How does a small helical protein grip a surface crowded with charges? This site, on a TraR/DksA family transcriptional regulator from Actinomycetota, mixes glutamates, aspartates and arginines with a few aromatic and aliphatic side chains. A binder has to cover the greasy patches while giving polar partners to the groups it takes away from water.

Target sequence: MDQERAKELIARERDLVEKEIAATERDGPEEGDERKEPGDQDSEALYQDEFDAGRAENLKDRLAAVERAEERIAAGTYGLSIRSGDPIPDGRLEVNPTAELTVEEAEPGGSAG

Starting binder, a 94-residue minibinder: SPNEKEVKKILKEIKELFKIIASFNNPLILRLLEYIYENPPDEIALWVVVDLKSEARNYYKRYNKSKYAKLFKELFDLIDRLYKVLKKVIKENQ

The two are predicted to dock like this:
Amino acid sequence: MDQERAKELIARERDLVEKEIAATERDGPEEGDERKEPGDQDSEALYQDEFDAGRAENLKDRLAAVERAEERIAAGTYGLSIRSGDPIPDGRLEVNPTAELTVEEAEPGGSAG
Amino acid sequence: SPNEKEVKKILKEIKELFKIIASFNNPLILRLLEYIYENPPDEIALWVVVDLKSEARNYYKRYNKSKYAKLFKELFDLIDRLYKVLKKVIKENQ
């Protein structure tokens, strides 16, 4: 993949992830009281806090993946598997610019079935 | 084909689960889903579902001990089924 294009994709991904982290931190539990309807809801303050905290942590994992991709761009290894050095297709990087493994390397991991 | 019909059915179920999880704003997940829904079942690339499954697994692990555990497990299991059926569709078209 062209290094200029890689920088564009990763910069866009960083902006998107940082925006969502900030939104999670800004729109947390402090705004919950005007949305509560006592008739149809469980303990939604607990749900919202727990849900938002987990989402924020997963978004921070995404930011860490962005940072690792930026390091690979600087090192000239972007678009290569961190395990094998095999190329990751450009079409996949256009959608998932932080991809670190080939599809074959990723398939066995975490399959439930 | 029956497998292509099953892919469409699973995608409808996944879409309904995302409506229930209204605050799900992971940019990668949203982009992967957009790619999937813009293509017919016989044109969906396997790598998209592999990447979607990897992200869904991270959410299931994160919420495993929460009140949301069943919803995220259901989501992961649907995506895993999608992966398995999509492999059959790809074999049919070779």

Every structure and binding verdict here comes from computation, and none from measurement. Each variant is built from the reference, the best design so far, and compared with it. All substitutions are in the binder.

## Variant 1

Q: With tyrosine in place of Asn25 and tryptophan in place of both Arg31 and Tyr68, how does predicted binding compare?

A: It is far worse than the reference's. Trp31 still touches target Val95 but loses arginine's salt bridge to target Glu13 and hydrogen bond to the Val95 backbone. Tyr25 leaves target Glu20, and Trp68 trades target Phe51 for Tyr47. Any of these could contribute.

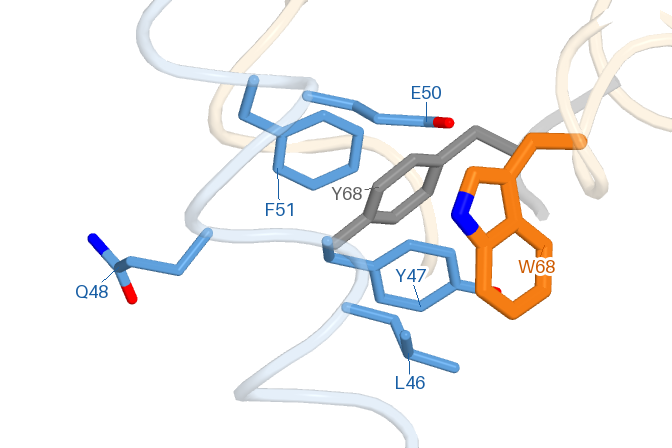
Tryptophan in place of Tyr68 near target Tyr47 and Phe51, with the old side chain gray, the new one orange and target residues blue. Dashes in these pictures mark polar contacts in a single prediction; the text counts only contacts that most of the models share.

## Variant 2

Q: Up, down or flat: what do glutamate in place of Arg31, methionine in place of Trp47 and tyrosine in place of Phe76 do to predicted binding?

A: Far down, with no reliable placement of the binder. In the reference pose, Glu31 would face the like charge of target Glu13, a plausible penalty. Trp47 had covered target Arg92, Val95 and Val103.

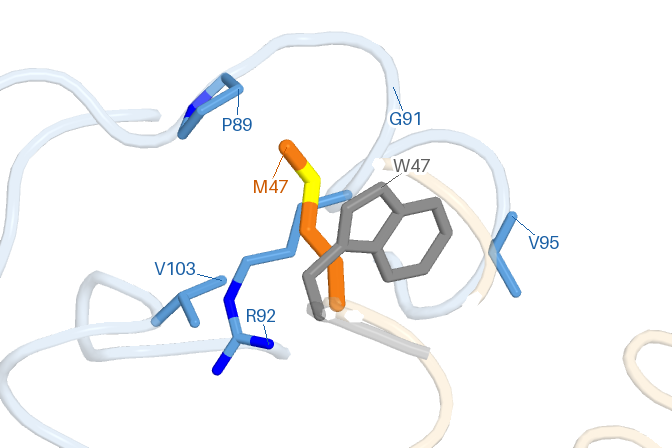
Methionine in place of Trp47, with target Arg92, Val95 and Val103.

## Variant 3

Q: Do isoleucine in place of Arg31, tyrosine in place of Arg62, tryptophan in place of Tyr68 and valine in place of Asp77 impair binding?

A: Yes, severely, in the prediction. Ile31 only grazes target Val95 and cannot pair with a charge. Tyr62 swaps a salt bridge to target Asp61 for a hydrogen bond. Trp68 retains target Phe51 and Val77 lies off the interface, so the lost ion pairs are the likelier cause.

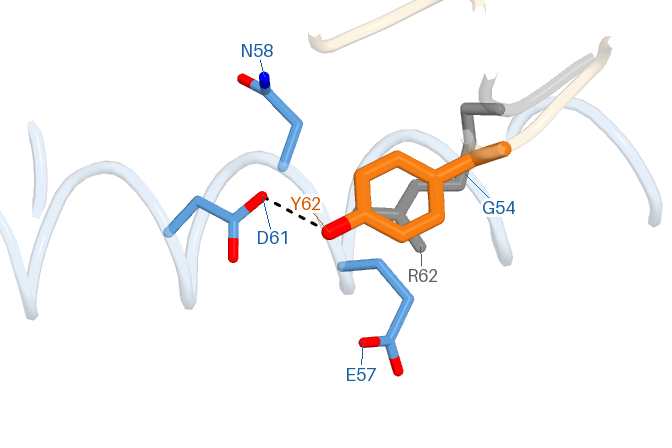
Tyrosine in place of Arg62, with target Glu57, Asn58 and Asp61.

## Variant 4

Q: What are tyrosine in place of Phe24, phenylalanine in place of Arg31 and isoleucine in place of Tyr63 likely to do to binding?

A: Likely diminish it greatly, and the modelled complex is uncertain. Neither Phe31 nor Ile63 has a side chain that can replace the original hydrogen bonds to the target backbone.

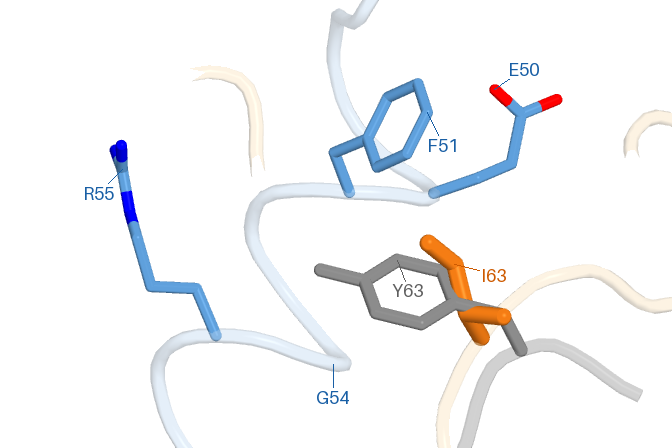
Isoleucine in place of Tyr63, with target Phe51, Gly54 and Arg55.

## Variant 5

Q: Would tyrosine in place of Asn25 and Phe72, serine in place of Asn26 and asparagine in place of Arg31 be preferred?

A: No, the reference is predicted to bind far better. Tyr25 and Asn31 make no lasting contact, and Tyr72 loosens from target Phe51. Asparagine is polar, but probably too short to span target Glu13 and Val95 as arginine does.

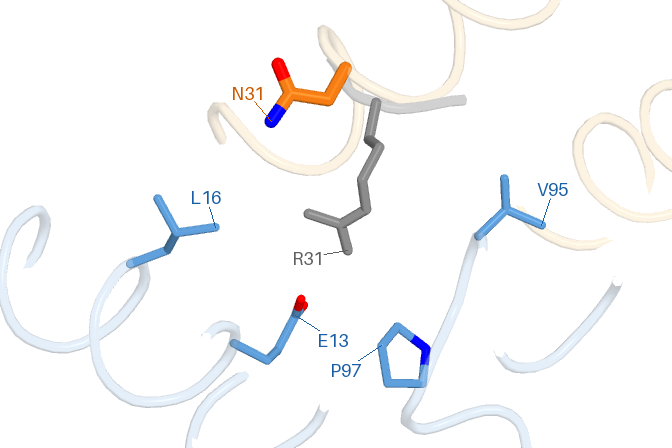
Asparagine in place of Arg31, with target Glu13 and Val95.

## Variant 6

Q: With tyrosine in place of Arg57, histidine in place of Arg62, aspartate in place of Asn64 and glutamate in place of Ala69, how does the binder compare?

A: It is predicted to bind worse. The pose moves, and His62 keeps target Glu57 and Asp61 but leaves Gly54 and Asn58. The other new side chains make no stable contact, though a more negative binder may suit this acidic surface poorly.

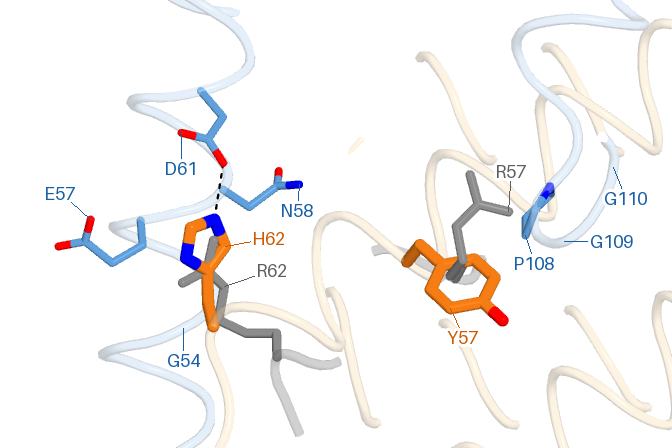
Histidine in place of Arg62 and tyrosine in place of Arg57, with target Glu57, Asn58 and Asp61.

## Variant 7

Q: Up, down or flat for serine in place of Pro27, aspartate in place of Trp47, leucine in place of Val48 and histidine in place of Phe72?

A: Up, by prediction, and this becomes the reference. The binder shifts. Where proline only packed, Ser27, in the second helix, hydrogen-bonds to target Glu20 and Arg62, using its backbone as well for Glu20. In the third helix, Asp47 lies against target Arg92 and Val103, while Leu48 reaches Arg92 and Val95, apparently taking over part of tryptophan's role. His72 lets go of target Phe51. No substitution can be credited alone.

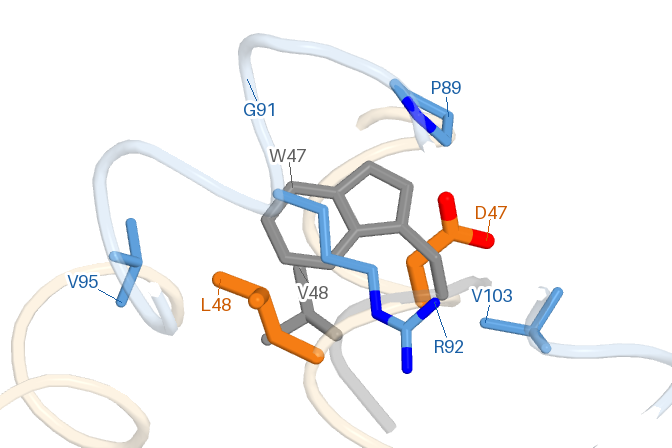
Aspartate in place of Trp47 and leucine in place of Val48, with target Arg92, Val95 and Val103.

## Variant 8

Q: Do tryptophan in place of Asn26, arginine in place of Leu48 and phenylalanine in place of Tyr63 impair binding?

A: Yes, the prediction is much poorer and the pose unreliable. Asn26, in a loop, had hydrogen-bonded to target Asn58 and Arg62, where a bulky ring may not fit. Arg48 would bring positive charge beside target Arg92, and Phe63 lacks tyrosine's hydroxyl.

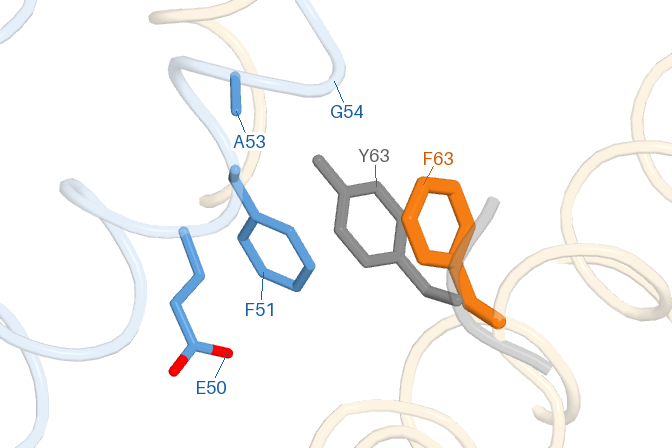
Phenylalanine in place of Tyr63, laid onto the earlier pose, with target Glu50, Phe51 and Gly54.

## Variant 9

Q: What are tryptophan in place of Ser23, methionine in place of Ile44 and glutamine in place of Asp51 likely to do?

A: Likely weaken binding sharply, with no trustworthy pose. Asp51 had paired with target Arg92 and hydrogen-bonded to Asn96, and neutral glutamine cannot keep the ion pair. Trp23 might also crowd target Arg55.

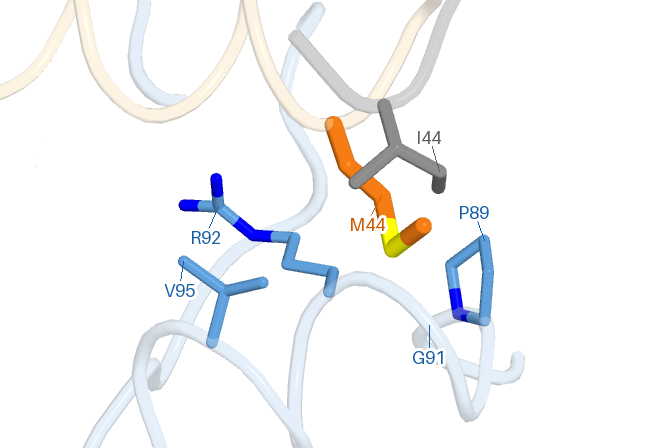
Methionine in place of Ile44, with target Gly91 and Arg92.

## Variant 10

Q: Would glycine in place of Ser23, glutamate in place of Phe24 and asparagine in place of Arg62 be preferred?

A: Yes, it is predicted to bind better and becomes the reference. Asn62 stays against target Glu57 but gives up the salt bridge to Asp61. Gly23 only brushes target Arg55, and Glu24 has no regular partner. The gain may come from neighbours: the binder's Ile21 backbone now hydrogen-bonds to target Arg55, and the binder's Asn58 to target Asn58 and Asp61.

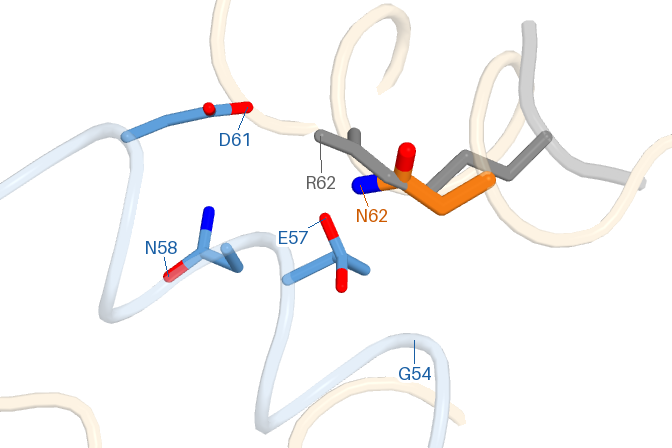
Asparagine in place of Arg62, with target Glu57, Asn58 and Asp61.

## Variant 11

Q: With asparagine in place of Ser27, leucine in place of Asp51, arginine in place of Glu55 and isoleucine in place of Tyr63, how does the binder compare?

A: It is predicted to bind far worse, and its position is doubtful. All the replaced residues had made hydrogen bonds to the target. Leu51 would also leave target Arg92 without its salt bridge.

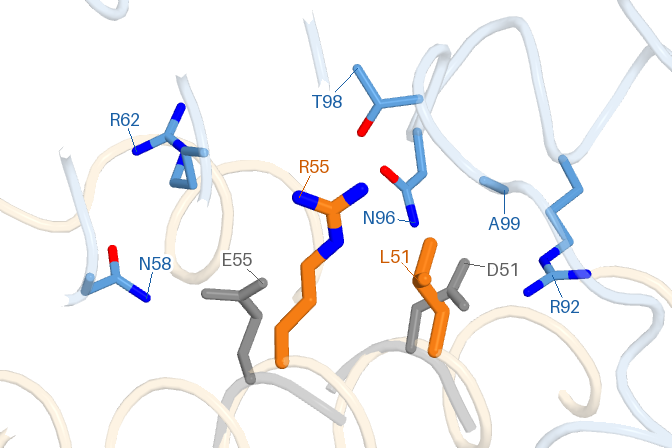
Leucine in place of Asp51 and arginine in place of Glu55, laid onto the earlier pose, with target Asn58, Arg92 and Asn96.

## Variant 12

Q: Up, down or flat for serine in place of Glu55, arginine in place of Lys67 and tyrosine in place of Lys87?

A: Flat in the model, so the reference stays. Ser55 drops a hydrogen bond to target Asn58, Arg67 exchanges packing on target Tyr47 for a salt bridge to Glu50, and Tyr87 sits off the interface. Gains and losses may cancel.

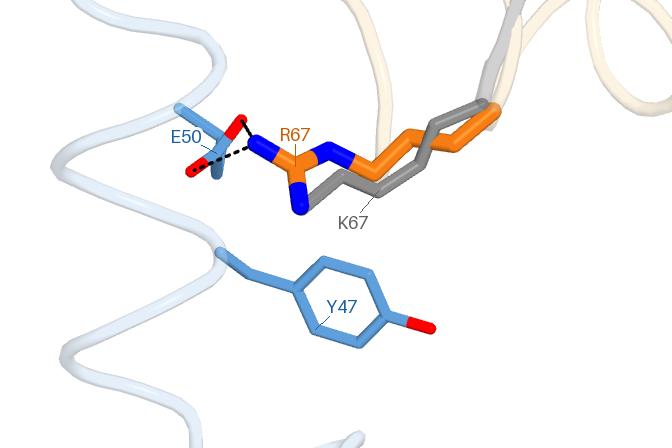
Arginine in place of Lys67, with target Tyr47 and Glu50.

## Variant 13

Q: Do lysine in place of Ile20, leucine in place of Tyr37 and Tyr68, and phenylalanine in place of Tyr63 impair binding?

A: No, predicted binding is intact, though no better. Lys20 leaves target Phe51 but keeps its backbone bond to Arg55. Leu68 covers target Tyr47, Glu50 and Phe51 as tyrosine did. Phe63 packs without hydrogen bonds, suggesting the hydroxyl is dispensable.

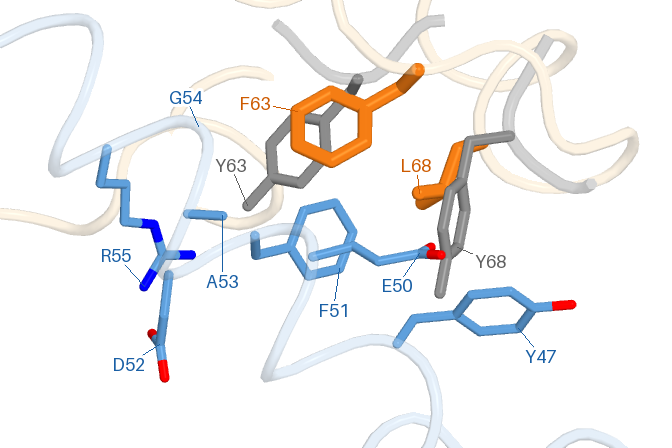
Phenylalanine in place of Tyr63 and leucine in place of Tyr68, with target Tyr47, Glu50, Phe51 and Gly54.

## Variant 14

Q: What are serine in place of Ile21, glycine in place of Ala22 and alanine in place of Leu28 likely to do?

A: Likely reduce binding greatly. Ala28 no longer reaches target Asn96, and binder positions 20 and 21 lose their backbone bonds to target Arg55. Serine and glycine may loosen the end of the first helix, which presents those groups.

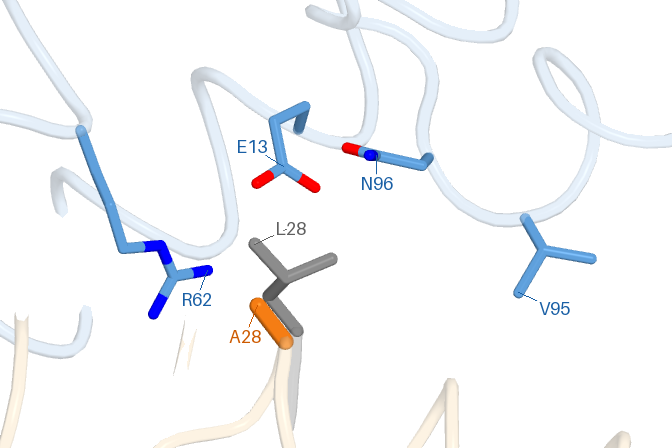
Alanine in place of Leu28, with target Arg62, Val95 and Asn96.

## Variant 15

Q: Would alanine in place of Val50 and phenylalanine in place of both Arg57 and Tyr63 be preferred?

A: No, neither design is predicted to bind better. Ala50 keeps target Val103 while losing Glu107, Phe57 makes no lasting contact, and Phe63 rests on target Glu50 and Phe51. The lost contacts seem to matter little.

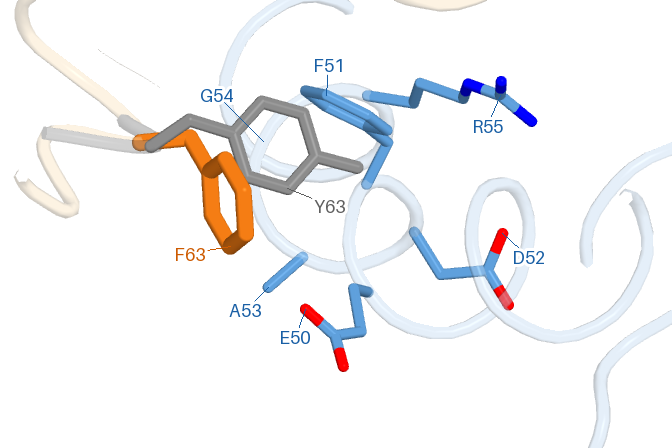
Phenylalanine in place of Tyr63, with target Glu50, Phe51 and Gly54.

## Variant 16

Q: With glutamine in place of Ile21, aspartate in place of Gly23, serine in place of Tyr59 and histidine in place of Tyr63, how does the binder compare?

A: It is predicted to bind far worse, without a dependable pose. Tyr59 had lain across target Gly54, Arg55 and Asn58, a stretch serine is too small to cover. The changes near target Arg55 and Phe51 may add to the loss.

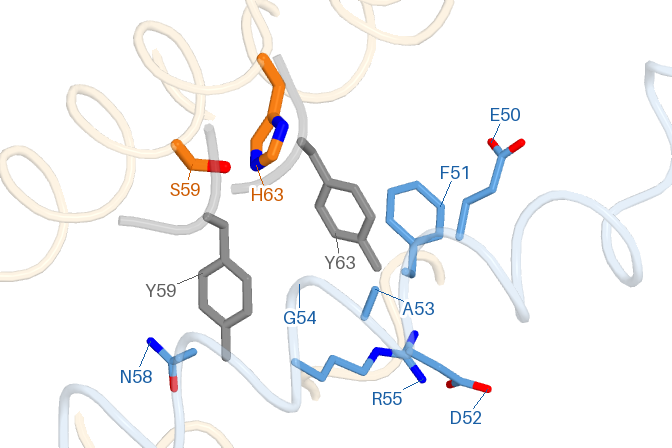
Histidine in place of Tyr63 and serine in place of Tyr59, laid onto the earlier pose, with target Phe51, Gly54, Arg55 and Asn58.

## Variant 17

Q: Up, down or flat for histidine in place of Asn62 and lysine in place of both Ser66 and Tyr83?

A: Flat, as computed. His62 adds a hydrogen bond to target Asp61, and Lys83 a salt bridge to target Glu107. Such pairs may gain little if water already satisfies them.

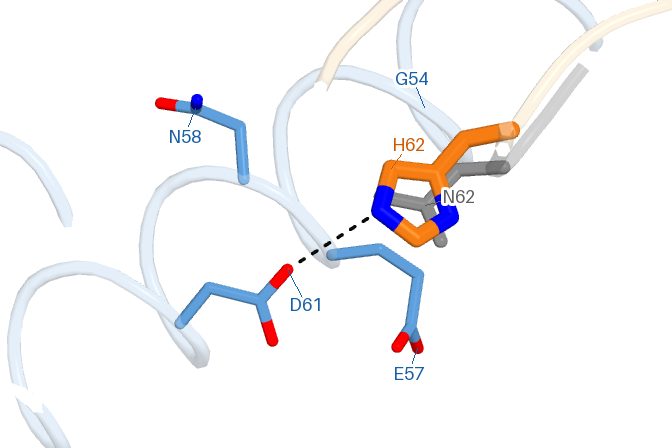
Histidine in place of Asn62, with target Glu57 and Asp61.

## Variant 18

Q: Do aspartate in place of Gly23, valine in place of Arg31 and arginine in place of Tyr68 impair binding?

A: Yes, heavily, in the model. Val31 loses the links to target Glu13 and the Val95 backbone, and Arg68 retains only target Phe51. Asp23 moves against that same ring, and the binder's backbone bonds to target Arg55 disappear.

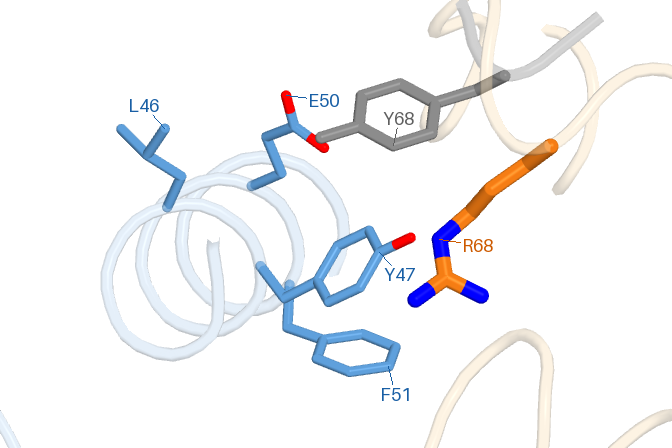
Arginine in place of Tyr68, with target Tyr47, Glu50 and Phe51.

## Variant 19

Q: What are lysine in place of Ile20, methionine in place of Leu32, histidine in place of Asn62 and phenylalanine in place of Tyr63 likely to do?

A: Likely nothing. Met32 settles on target Val95 and His62 on target Gly54 and Glu57, while Lys20 keeps its backbone bond. Phe63 loses regular contact altogether, and the contacts do not clearly explain why this costs so little.

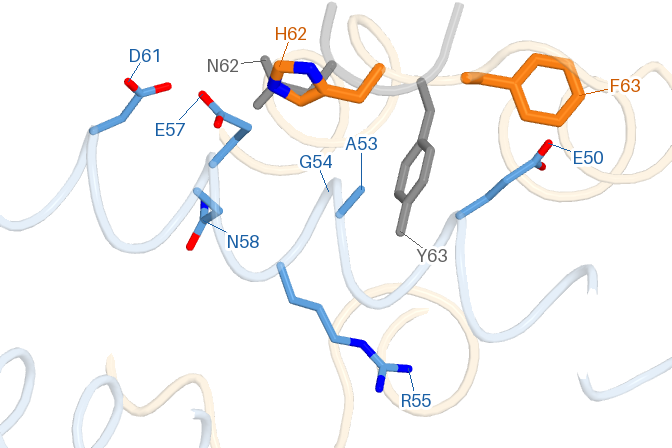
Phenylalanine in place of Tyr63 and histidine in place of Asn62, with target Glu50, Gly54 and Glu57.

## The resulting design

The best design is variant 10, which also carries the substitutions of variant 7. Its modelled interface is confident, and it is predicted to bind far better than the start.

Final sequence: SPNEKEVKKILKEIKELFKIIAGENNSLILRLLEYIYENPPDEIALDLVVDLKSEARNYYKNYNKSKYAKLHKELFDLIDRLYKVLKKVIKENQ

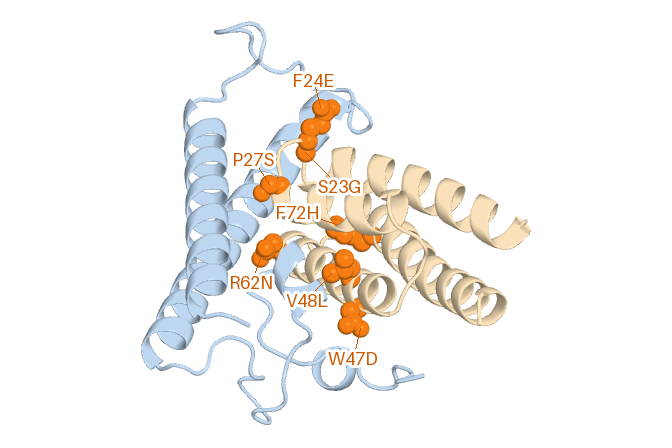
The final complex, with the target pale blue, the binder pale orange and side chains that differ from the start as orange spheres.

## What this target wants

The predictions favor arginine at binder position 31, linking target Glu13 to the Val95 backbone, and aspartate at 51, meeting target Arg92 and Asn96. Every variant replacing either fares far worse, though always with other substitutions present.

They also favor small polar residues at binder positions 26 and 27 for target Glu20, Asn58 and Arg62, and Asp47 with Leu48 around target Arg92 and Val95. Binder Ile21 and Gly23 accompany backbone hydrogen bonds to target Arg55, while Leu28 and Tyr59 supply packing. Near target Phe51, tyrosine or phenylalanine serves at binder position 63, and tyrosine or leucine at 68. Position 62 accepts asparagine or histidine.

The predictions argue against stripping the charge from positions 31 or 51, putting tryptophan or aspartate at 23, or shrinking the packing residues at 21, 28 and 59. Extra salt bridges elsewhere bring no predicted gain in the variants that add them.